Target, the designed protein DA05R1: ADENIAKFEKAYKKAEELNQGELMGRALYNIGLEKNKMGKAREAAEYFFRAAIVFYKEHDTDGLRRAAKSLKEAITAIPEEEGRKEAKEMAKKAEEWLQAEQNN

Starting binder, a nanobody (VHH): QVQLVESGGGLVRPGGSLRLSCAASGSLSNYWSAGWYRQAPGKQRELVARILFYDITVYADSVKGRFTISRDNAKNAVYLQMNSLKPEDTAVYYCNAESMVSPGLNYWGQGTQVTVSS

Co-folded model of the target and the binder:
């Protein structure tokens, strides 16, 4: 898991250097998946939200939909003392972005 | 990789206001989160306010309605407007930034003292 995260971090940095926003979003999303496998639900949610930010900027509606869904699914595994309310606010924002993209 | 420098702290009476500034040595637009934490003597550092991408803000319950965080990406600065200050707001205030990709990596300023006292 840590080795996969390092690979995705490298992929993100290279995509950023080449201005390839879709790949940046996919790298962040994949880090979120790895954090979920490690049982780190709060960190996973934050990476899904970071991916949603990138996908929204790129108007990648499919990516945004996937990130928003994964973020919402991660929330139930977040202990209340680890910022579940903050994660819910992130999920609400990502859903708002998704609806905006679908209505255009 | 980014250096953060706080300013604007000082001594103020209860009910007063202060505006903290955090100047960054690099572009804050590369950081998904920037914010303010504080630490009173003998206590753990605690979150005060965060500003995320698209200006989503998060506040500690104890400061909601009194403090406002903002960001100016053109000036690479983050601000904390503190109104209706109380003695329990007395602490060293630290600026913080977190990168988009490096998990858990936070950059911290050196802190600025805020003292609220009669």

The site lies on the target's helices, where charged residues such as Glu9, Glu46, Arg50 and Glu86 mix with aromatic and aliphatic ones such as Tyr12, Tyr47, Phe49, Ile53, Met90 and Trp97. All structures and outcomes here are predicted by a model, and none is measured. Numbering runs sequentially along each chain, without an antibody numbering scheme. Every substitution is in the binder and is made on the working design, the best so far. At first this is the starting nanobody, which the model cannot place on the target with confidence.

What happens with Ser102Asp/Pro103Asp? Neither of these CDR3 residues has a known contact, since the starting binder has no reliable placement. Predicted binding is reduced, and the pair is dropped. The design with adjacent negative charges also lacks a settled position, so contacts cannot explain the result.

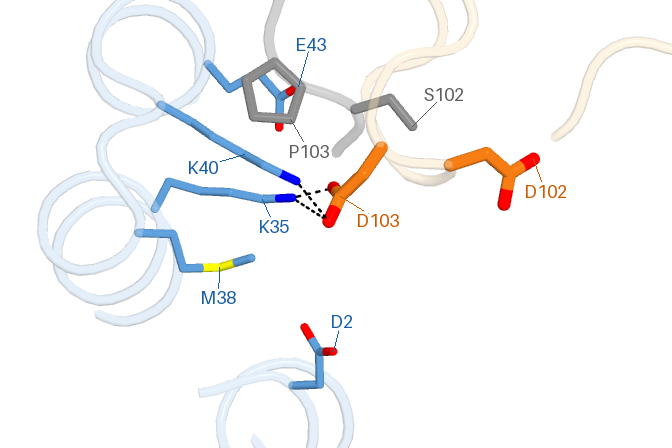
Overlay of Ser102Asp/Pro103Asp with target Lys35, Lys40 and Glu43, showing old side chains in gray, new ones in orange and target residues in blue. Dashes in these pictures mark polar contacts in a single prediction; the text follows the consensus of the predictions, so the two can differ.

How does Asn30Phe/Phe53Tyr fare? It adds a ring to CDR1 and a hydroxyl to CDR2, at positions with no established partners. This design reduces predicted binding and is set aside. Its placement remains uncertain, leaving no interface from which to read a cause.

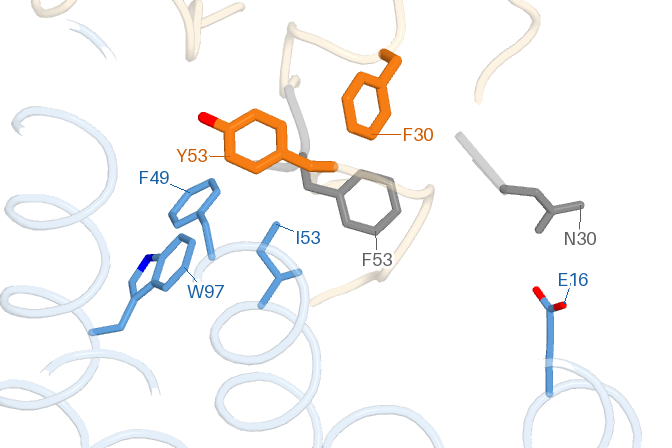
Asn30Phe/Phe53Tyr with target Glu16, Phe49, Ile53 and Trp97.

What does Trp32Lys/Arg50Trp do? CDR1 trades a large ring for a positive charge and CDR2 does the reverse, again with no contacts to go by. Predicted binding falls, so the starting sequence stays. Neither new side chain can be assigned a partner.

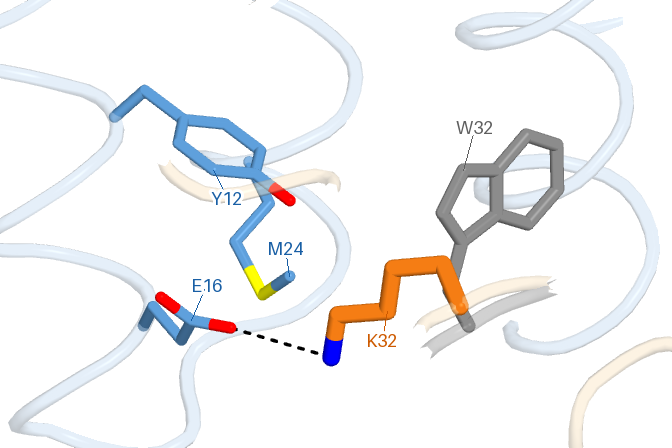
Overlay of Trp32Lys with target Tyr12, Glu16 and Met24.

What follows from Arg50Glu/Ser99Thr? It reverses a CDR2 charge and adds a methyl branch in CDR3, where the old residues have no defined contacts. The result is reduced predicted binding, and neither is kept. The model still finds no convincing complex to interpret.

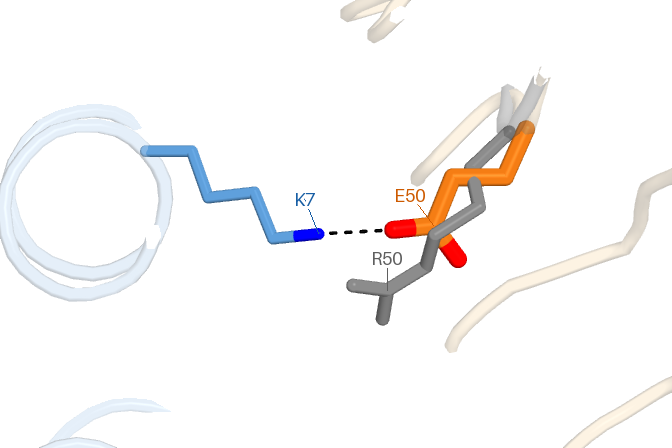
Overlay of Arg50Glu with target Lys7.

What is the effect of Trp32Phe/Pro103Ser? A smaller aromatic ring goes into CDR1 and a flexible polar residue into CDR3, replacing residues with no known partners. Predicted binding is greatly improved, and this becomes the working design.

A defined interface appears. Binder Phe32 rests against target Glu46, Phe49, Arg50 and Ile53, while binder Ser103 hydrogen-bonds to target Glu9. Phenylalanine may fit this patch better than the bulkier tryptophan, and removing proline may let CDR3 adjust. Because the substitutions arrive together, neither can take the credit alone.

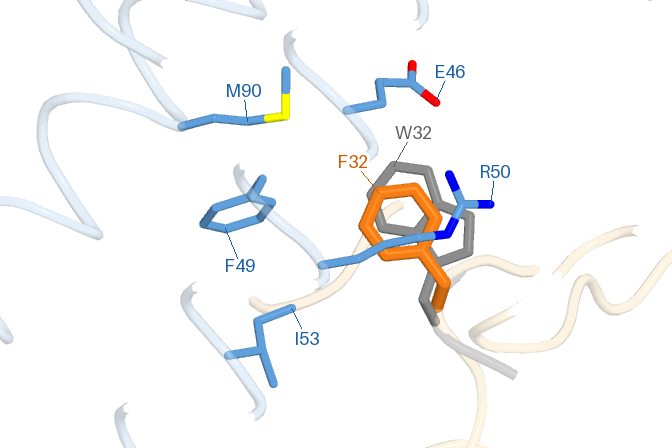
Trp32Phe with target Glu46, Phe49, Arg50, Ile53 and Met90.

How does the interface respond to Phe32Trp/Tyr54Ile? Binder Phe32 occupies the patch just described, and Tyr54 in CDR2 lies against target Lys93 and Trp97. Predicted binding is sharply reduced, and the working design stands. The binder can no longer be placed reliably. Tryptophan may crowd the patch, isoleucine may be a poor replacement for a flat ring beside target Trp97, or both.

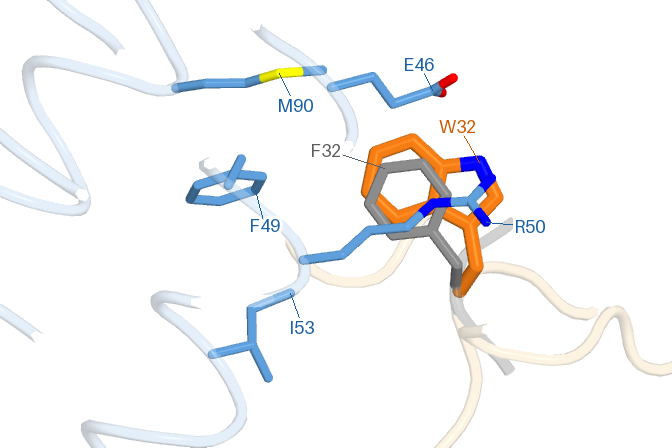
Phe32Trp with target Glu46, Phe49, Arg50, Ile53 and Met90.

What comes of Arg50Leu/Val58Ile/Ser102Leu? Binder Arg50 forms a salt bridge with target Glu46, although it also sits near the like charges of target Arg42 and Arg50. Binder Val58 touches target Glu86, and binder Ser102 hydrogen-bonds to target Tyr47. Predicted binding drops steeply, and all three are discarded. No clear binding position survives. Leucine can supply neither a salt bridge nor a side-chain hydrogen bond, which probably outweighs any relief from repulsion.

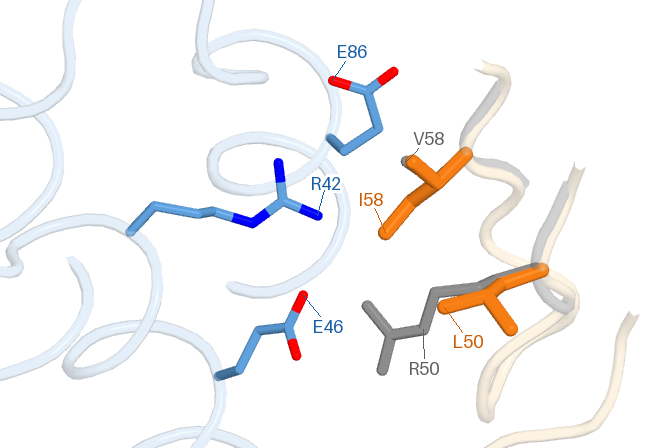
Overlay of Arg50Leu/Val58Ile with target Arg42, Glu46 and Glu86.

Where does Phe32Gly/Ser103Asn/Leu105Ile lead? Binder Phe32 covers the patch around target Phe49, Ser103 bonds to target Glu9, and Leu105 in CDR3 leans on target Lys13. The design is rejected, with much reduced predicted binding and no dependable placement. Removing the whole side chain at position 32 is a likely cause, though the CDR3 substitutions may contribute.

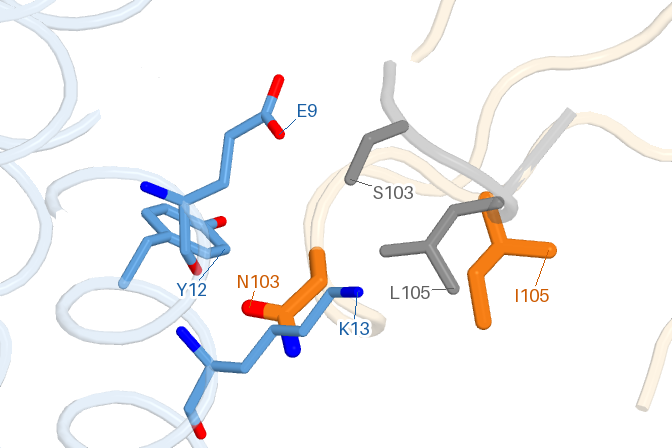
Overlay of Ser103Asn/Leu105Ile with target Glu9, Tyr12 and Lys13.

What about Phe32Val/Leu105Ile? Both positions stay hydrophobic, with branched side chains replacing the binder's ring at the target Phe49 patch and its leucine at target Lys13. Again predicted binding is greatly reduced, and the pair is not kept. The modelled interface dissolves. Valine may be too short to span the patch, but this design shares Leu105Ile with the previous one, so that substitution remains a suspect too.

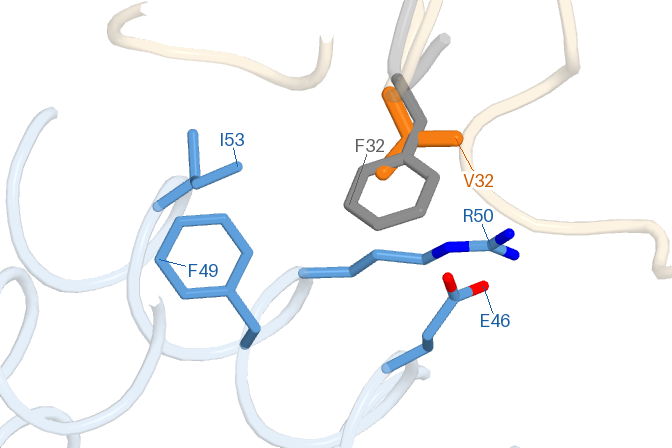
Phe32Val with target Glu46, Phe49, Arg50 and Ile53.

How does Phe32Leu/Phe53Leu/Ser99Glu compare? Besides the ring at position 32, it replaces binder Phe53, which contacts target Ile53 and Lys57, and binder Ser99, which grazes target Arg50. Predicted binding is reduced, and the working design is retained.

The binder does stay in place. Its Leu32 reaches only target Arg50, its Leu53 keeps target Ile53, and its Glu99 forms a salt bridge with target Lys13. CDR2 contacts also shift, with binder Ile56 exchanging target Glu89 for Lys93. Leucine seems to cover too little of the patch that Phe32 fills, and the new salt bridge does not appear to compensate.

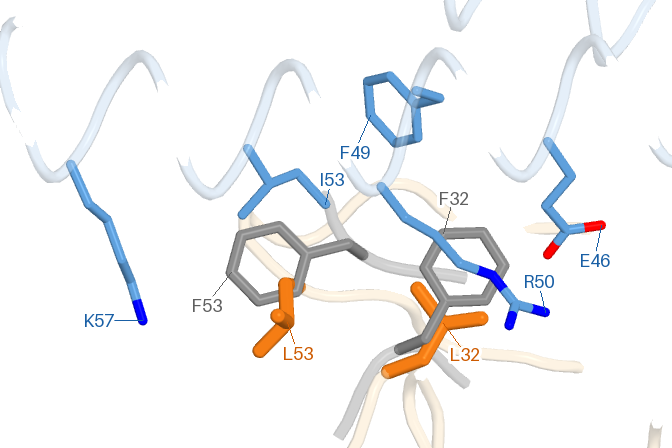
Phe32Leu/Phe53Leu with target Glu46, Phe49, Arg50, Ile53 and Lys57.

What does Phe32Arg do on its own? The binder's ring lies against both charged and hydrophobic residues, target Glu46, Arg50, Phe49 and Ile53. A large reduction in predicted binding rules the substitution out, and the placement becomes uncertain. Here the loss belongs to position 32 alone. Arginine could in principle pair with target Glu46, but it probably packs poorly on the hydrophobic surface and is repelled by target Arg50.

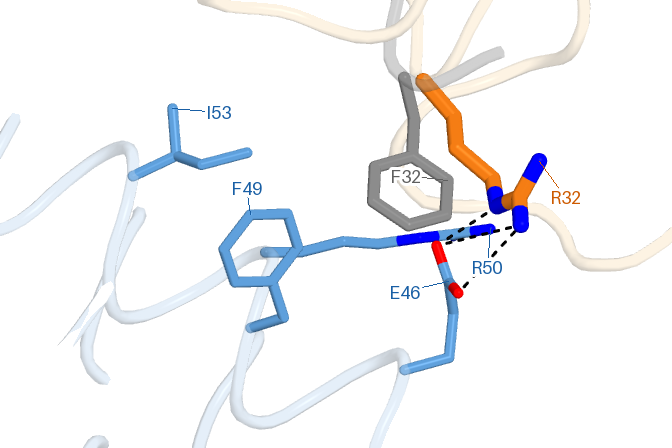
Phe32Arg with target Glu46, Phe49, Arg50 and Ile53.

And the opposite charge, in Phe32Glu/Thr57Ala? Binder Phe32 holds the same patch, while Thr57 in CDR2 only brushes target Glu86. Predicted binding is strongly reduced, so both are dropped. No stable arrangement emerges. Although Thr57Ala cannot be excluded as a cause, the results with both charges suggest that this patch wants a nonpolar surface despite its charged members.

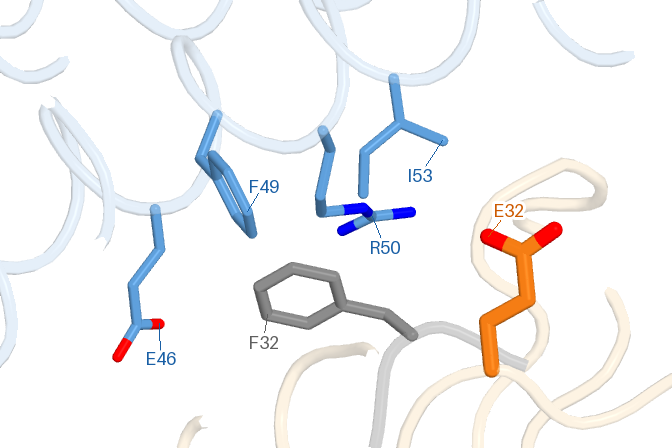
Phe32Glu with target Glu46, Phe49, Arg50 and Ile53.

What results from Arg50Ala/Ile56Arg? Binder Arg50 pairs with target Glu46, and Ile56 in CDR2 nestles against target Phe49, Glu89 and Met90. Predicted binding falls a long way, and the working design stays. The model loses track of where the binder sits. Removing a salt bridge and putting a charge against hydrophobic residues could each account for this.

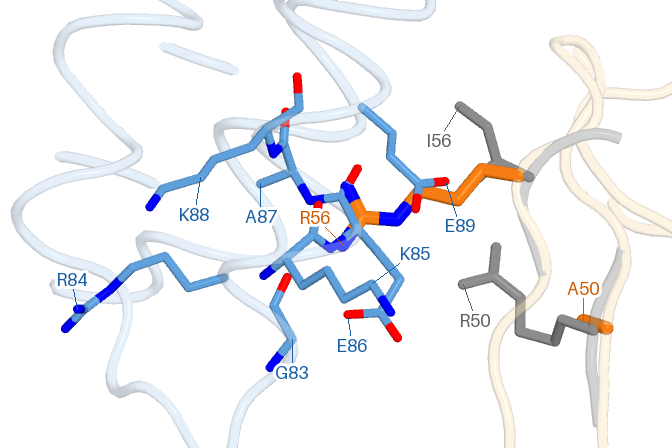
Overlay of Arg50Ala/Ile56Arg with target Lys85, Glu86, Lys88 and Glu89.

What does Ser33Ala/Ala34Leu/Val101Ala bring? Binder Ser33 and Ala34 in CDR1 make no lasting contact with the target, while Val101 in CDR3 touches target Glu9 and Tyr12. Predicted binding is improved, and all three are carried forward.

Binder Ala101 keeps only target Tyr12, and the new CDR1 residues still have no steady partner. Binder Met100 loses target Tyr12, Ser102 loses its backbone hydrogen bond to target Tyr47, and Glu98 comes near the like charge of target Glu46. These contacts do not explain the gain, which might come from better loop shape or packing within the binder.

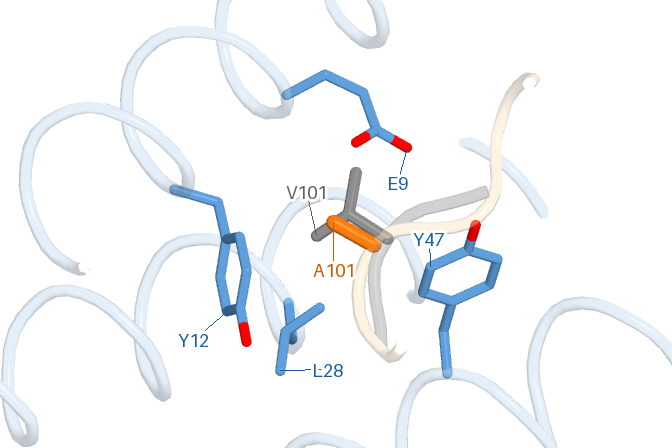
Val101Ala with target Glu9, Tyr12, Leu28 and Tyr47.

How does Arg50Tyr/Tyr54Arg/Leu105Ser perform? Binder Arg50 still bridges to target Glu46, Tyr54 rests on target Trp97, and Leu105 lightly touches target Lys13. With predicted binding greatly reduced, the design is discarded. It has no trustworthy placement. Losing the salt bridge and the ring against target Trp97 is a plausible cause, but the three effects cannot be separated.

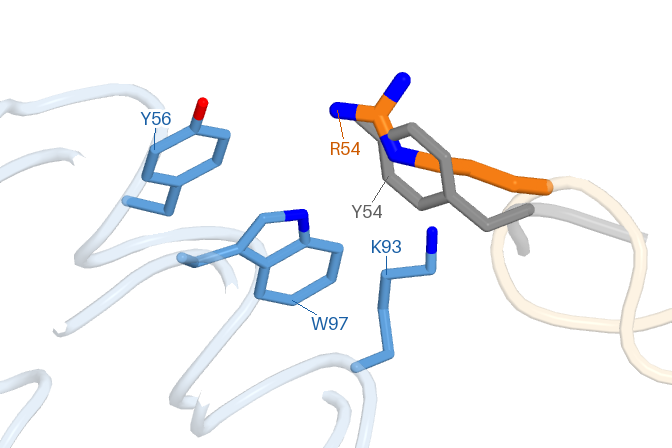
Overlay of Tyr54Arg with target Tyr56, Lys93 and Trp97.

What changes with Phe53Leu/Asn106Gln? Binder Phe53 contacts target Ile53 and Lys57, whereas Asn106 in CDR3 has no regular partner. The pair improves predicted binding and joins the working design.

Binder Leu53 keeps target Ile53 but lets go of Lys57, and neighboring Tyr54 now reaches target Ile53 too. The smaller leucine may make room for that ring, though an indirect effect of Gln106, which makes no steady contact, is possible. Phe53Leu also appeared in an earlier design with reduced predicted binding, a reminder that a combined result is no verdict on each member.

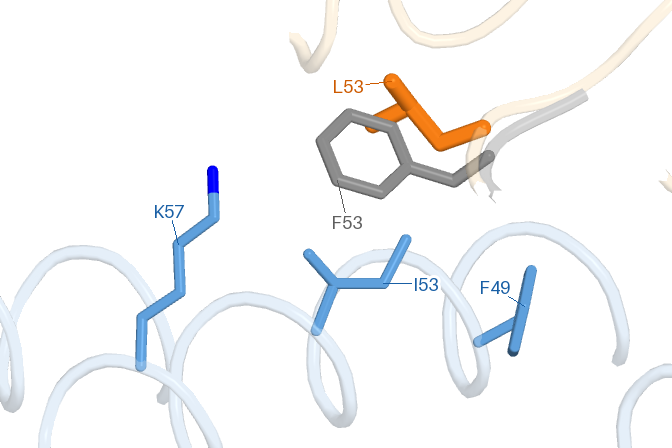
Phe53Leu with target Phe49, Ile53 and Lys57.

What is the outcome of Arg50Leu/Tyr54Phe? Binder Arg50 pairs with target Glu46 near target Arg42, and binder Tyr54 lies against target Ile53 and Trp97. Predicted binding is heavily reduced, and neither substitution is adopted. The binder's position is once more unresolved. Since phenylalanine preserves the ring, the missing salt bridge is the likelier cause, although the tyrosine hydroxyl may matter as well.

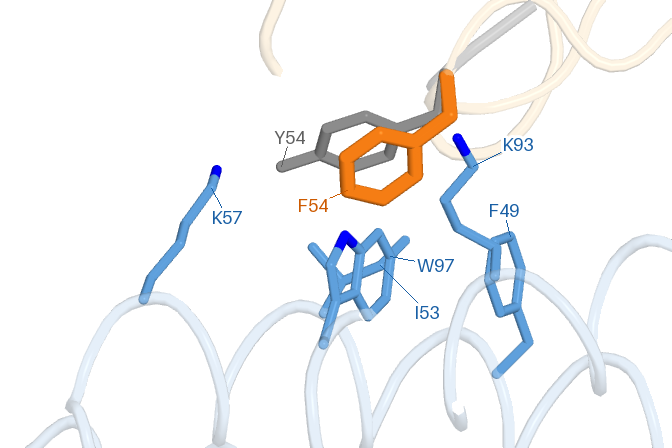
Overlay of Tyr54Phe with target Phe49, Ile53, Lys93 and Trp97.

What does Ala101Gly do alone? It removes the methyl group from a CDR3 residue that rests on target Tyr12. Predicted binding improves, and the glycine is kept.

Binder Gly101 makes only glancing contact with target Glu9, Tyr12, Leu28, Ile31 and Tyr47, but its neighbors gain. Met100 returns to target Tyr12, and Ser103 hydrogen-bonds to target Tyr47 through both backbone and side chain. Glycine's small size and flexibility probably let the loop settle closer, in keeping with the earlier gain when valine gave way to alanine in a combined design.

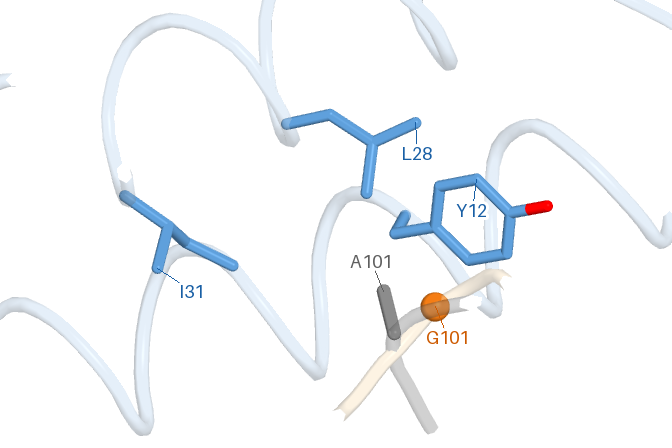
Ala101Gly with target Tyr12, Leu28 and Ile31.

What happens under Val58Arg/Ser99Ala? Binder Val58 touches target Glu86, and binder Ser99 makes a backbone hydrogen bond with target Arg50. Predicted binding is reduced, so the working design remains.

Binder Ala99 preserves the backbone bond. Binder Arg58 lies along target Glu82, Gly83 and Glu86 and hydrogen-bonds to the backbone of target Glu81, but it approaches the positive target Arg42. Other CDR2 residues also gain contact with target Glu86. Meanwhile binder Met100 loses target Tyr12 and Ile53, and binder Ser102 loses its hydrogen bond to target Glu9. The gains around CDR2 seem to come at the expense of CDR3.

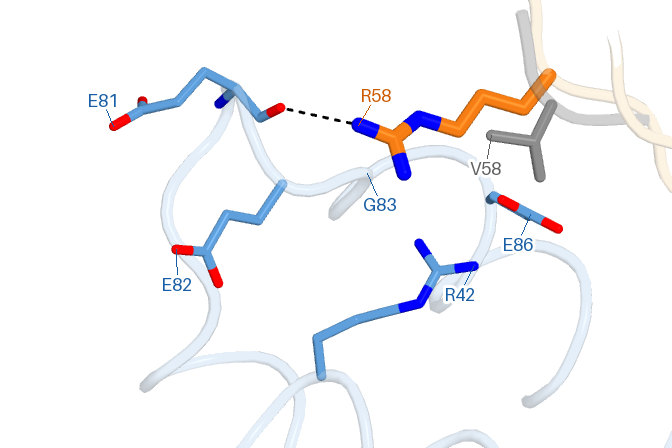
Val58Arg with target Arg42, Glu81, Glu82, Gly83 and Glu86.

The best design overall carries Trp32Phe/Ser33Ala/Ala34Leu/Phe53Leu/Ala101Gly/Pro103Ser/Asn106Gln, where position 101 began as valine. Its predicted binding is greatly improved over the start, and its interface is modelled with confidence.

Final sequence: QVQLVESGGGLVRPGGSLRLSCAASGSLSNYFALGWYRQAPGKQRELVARILLYDITVYADSVKGRFTISRDNAKNAVYLQMNSLKPEDTAVYYCNAESMGSSGLQYWGQGTQVTVSS

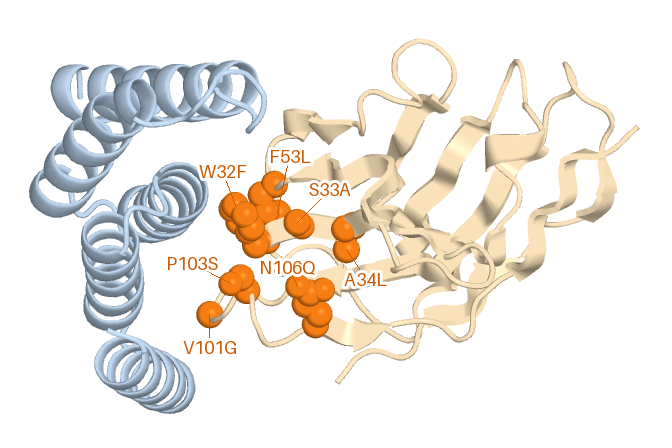
The whole final complex, with the target in pale blue, the binder in pale orange and side chains that differ from the start as orange spheres.

For this target, the predictions favor phenylalanine at binder position 32, against target Glu46, Phe49, Arg50 and Ile53. Designs with larger, smaller or charged residues there all have reduced predicted binding, although only arginine is tested alone. They also favor keeping binder Arg50 paired with target Glu46, despite nearby positive charge, though it is only ever replaced alongside other residues.

The rest of CDR2 supplies mostly hydrophobic packing: Leu52 on target Met90, Leu53 on target Ile53, Tyr54 on target Ile53 and Trp97, Ile56 on target Phe49, Glu89 and Met90, and Val58 on target Glu86. In CDR3, the predictions favor glycine at 101 and small polar residues after it, with Ser102 bonding to target Glu9 and Ser103 to target Tyr47. Binder Met100 covers target Tyr12 and Ile53, while target Arg50 is held by binder Glu98 and the backbone of binder Ser99 and Met100.

The predictions argue against charges on the hydrophobic patches, against giving up the salt bridge to target Glu46, against bulk at binder position 101, and against gaining contacts at the edge of the site while CDR3 loses its own.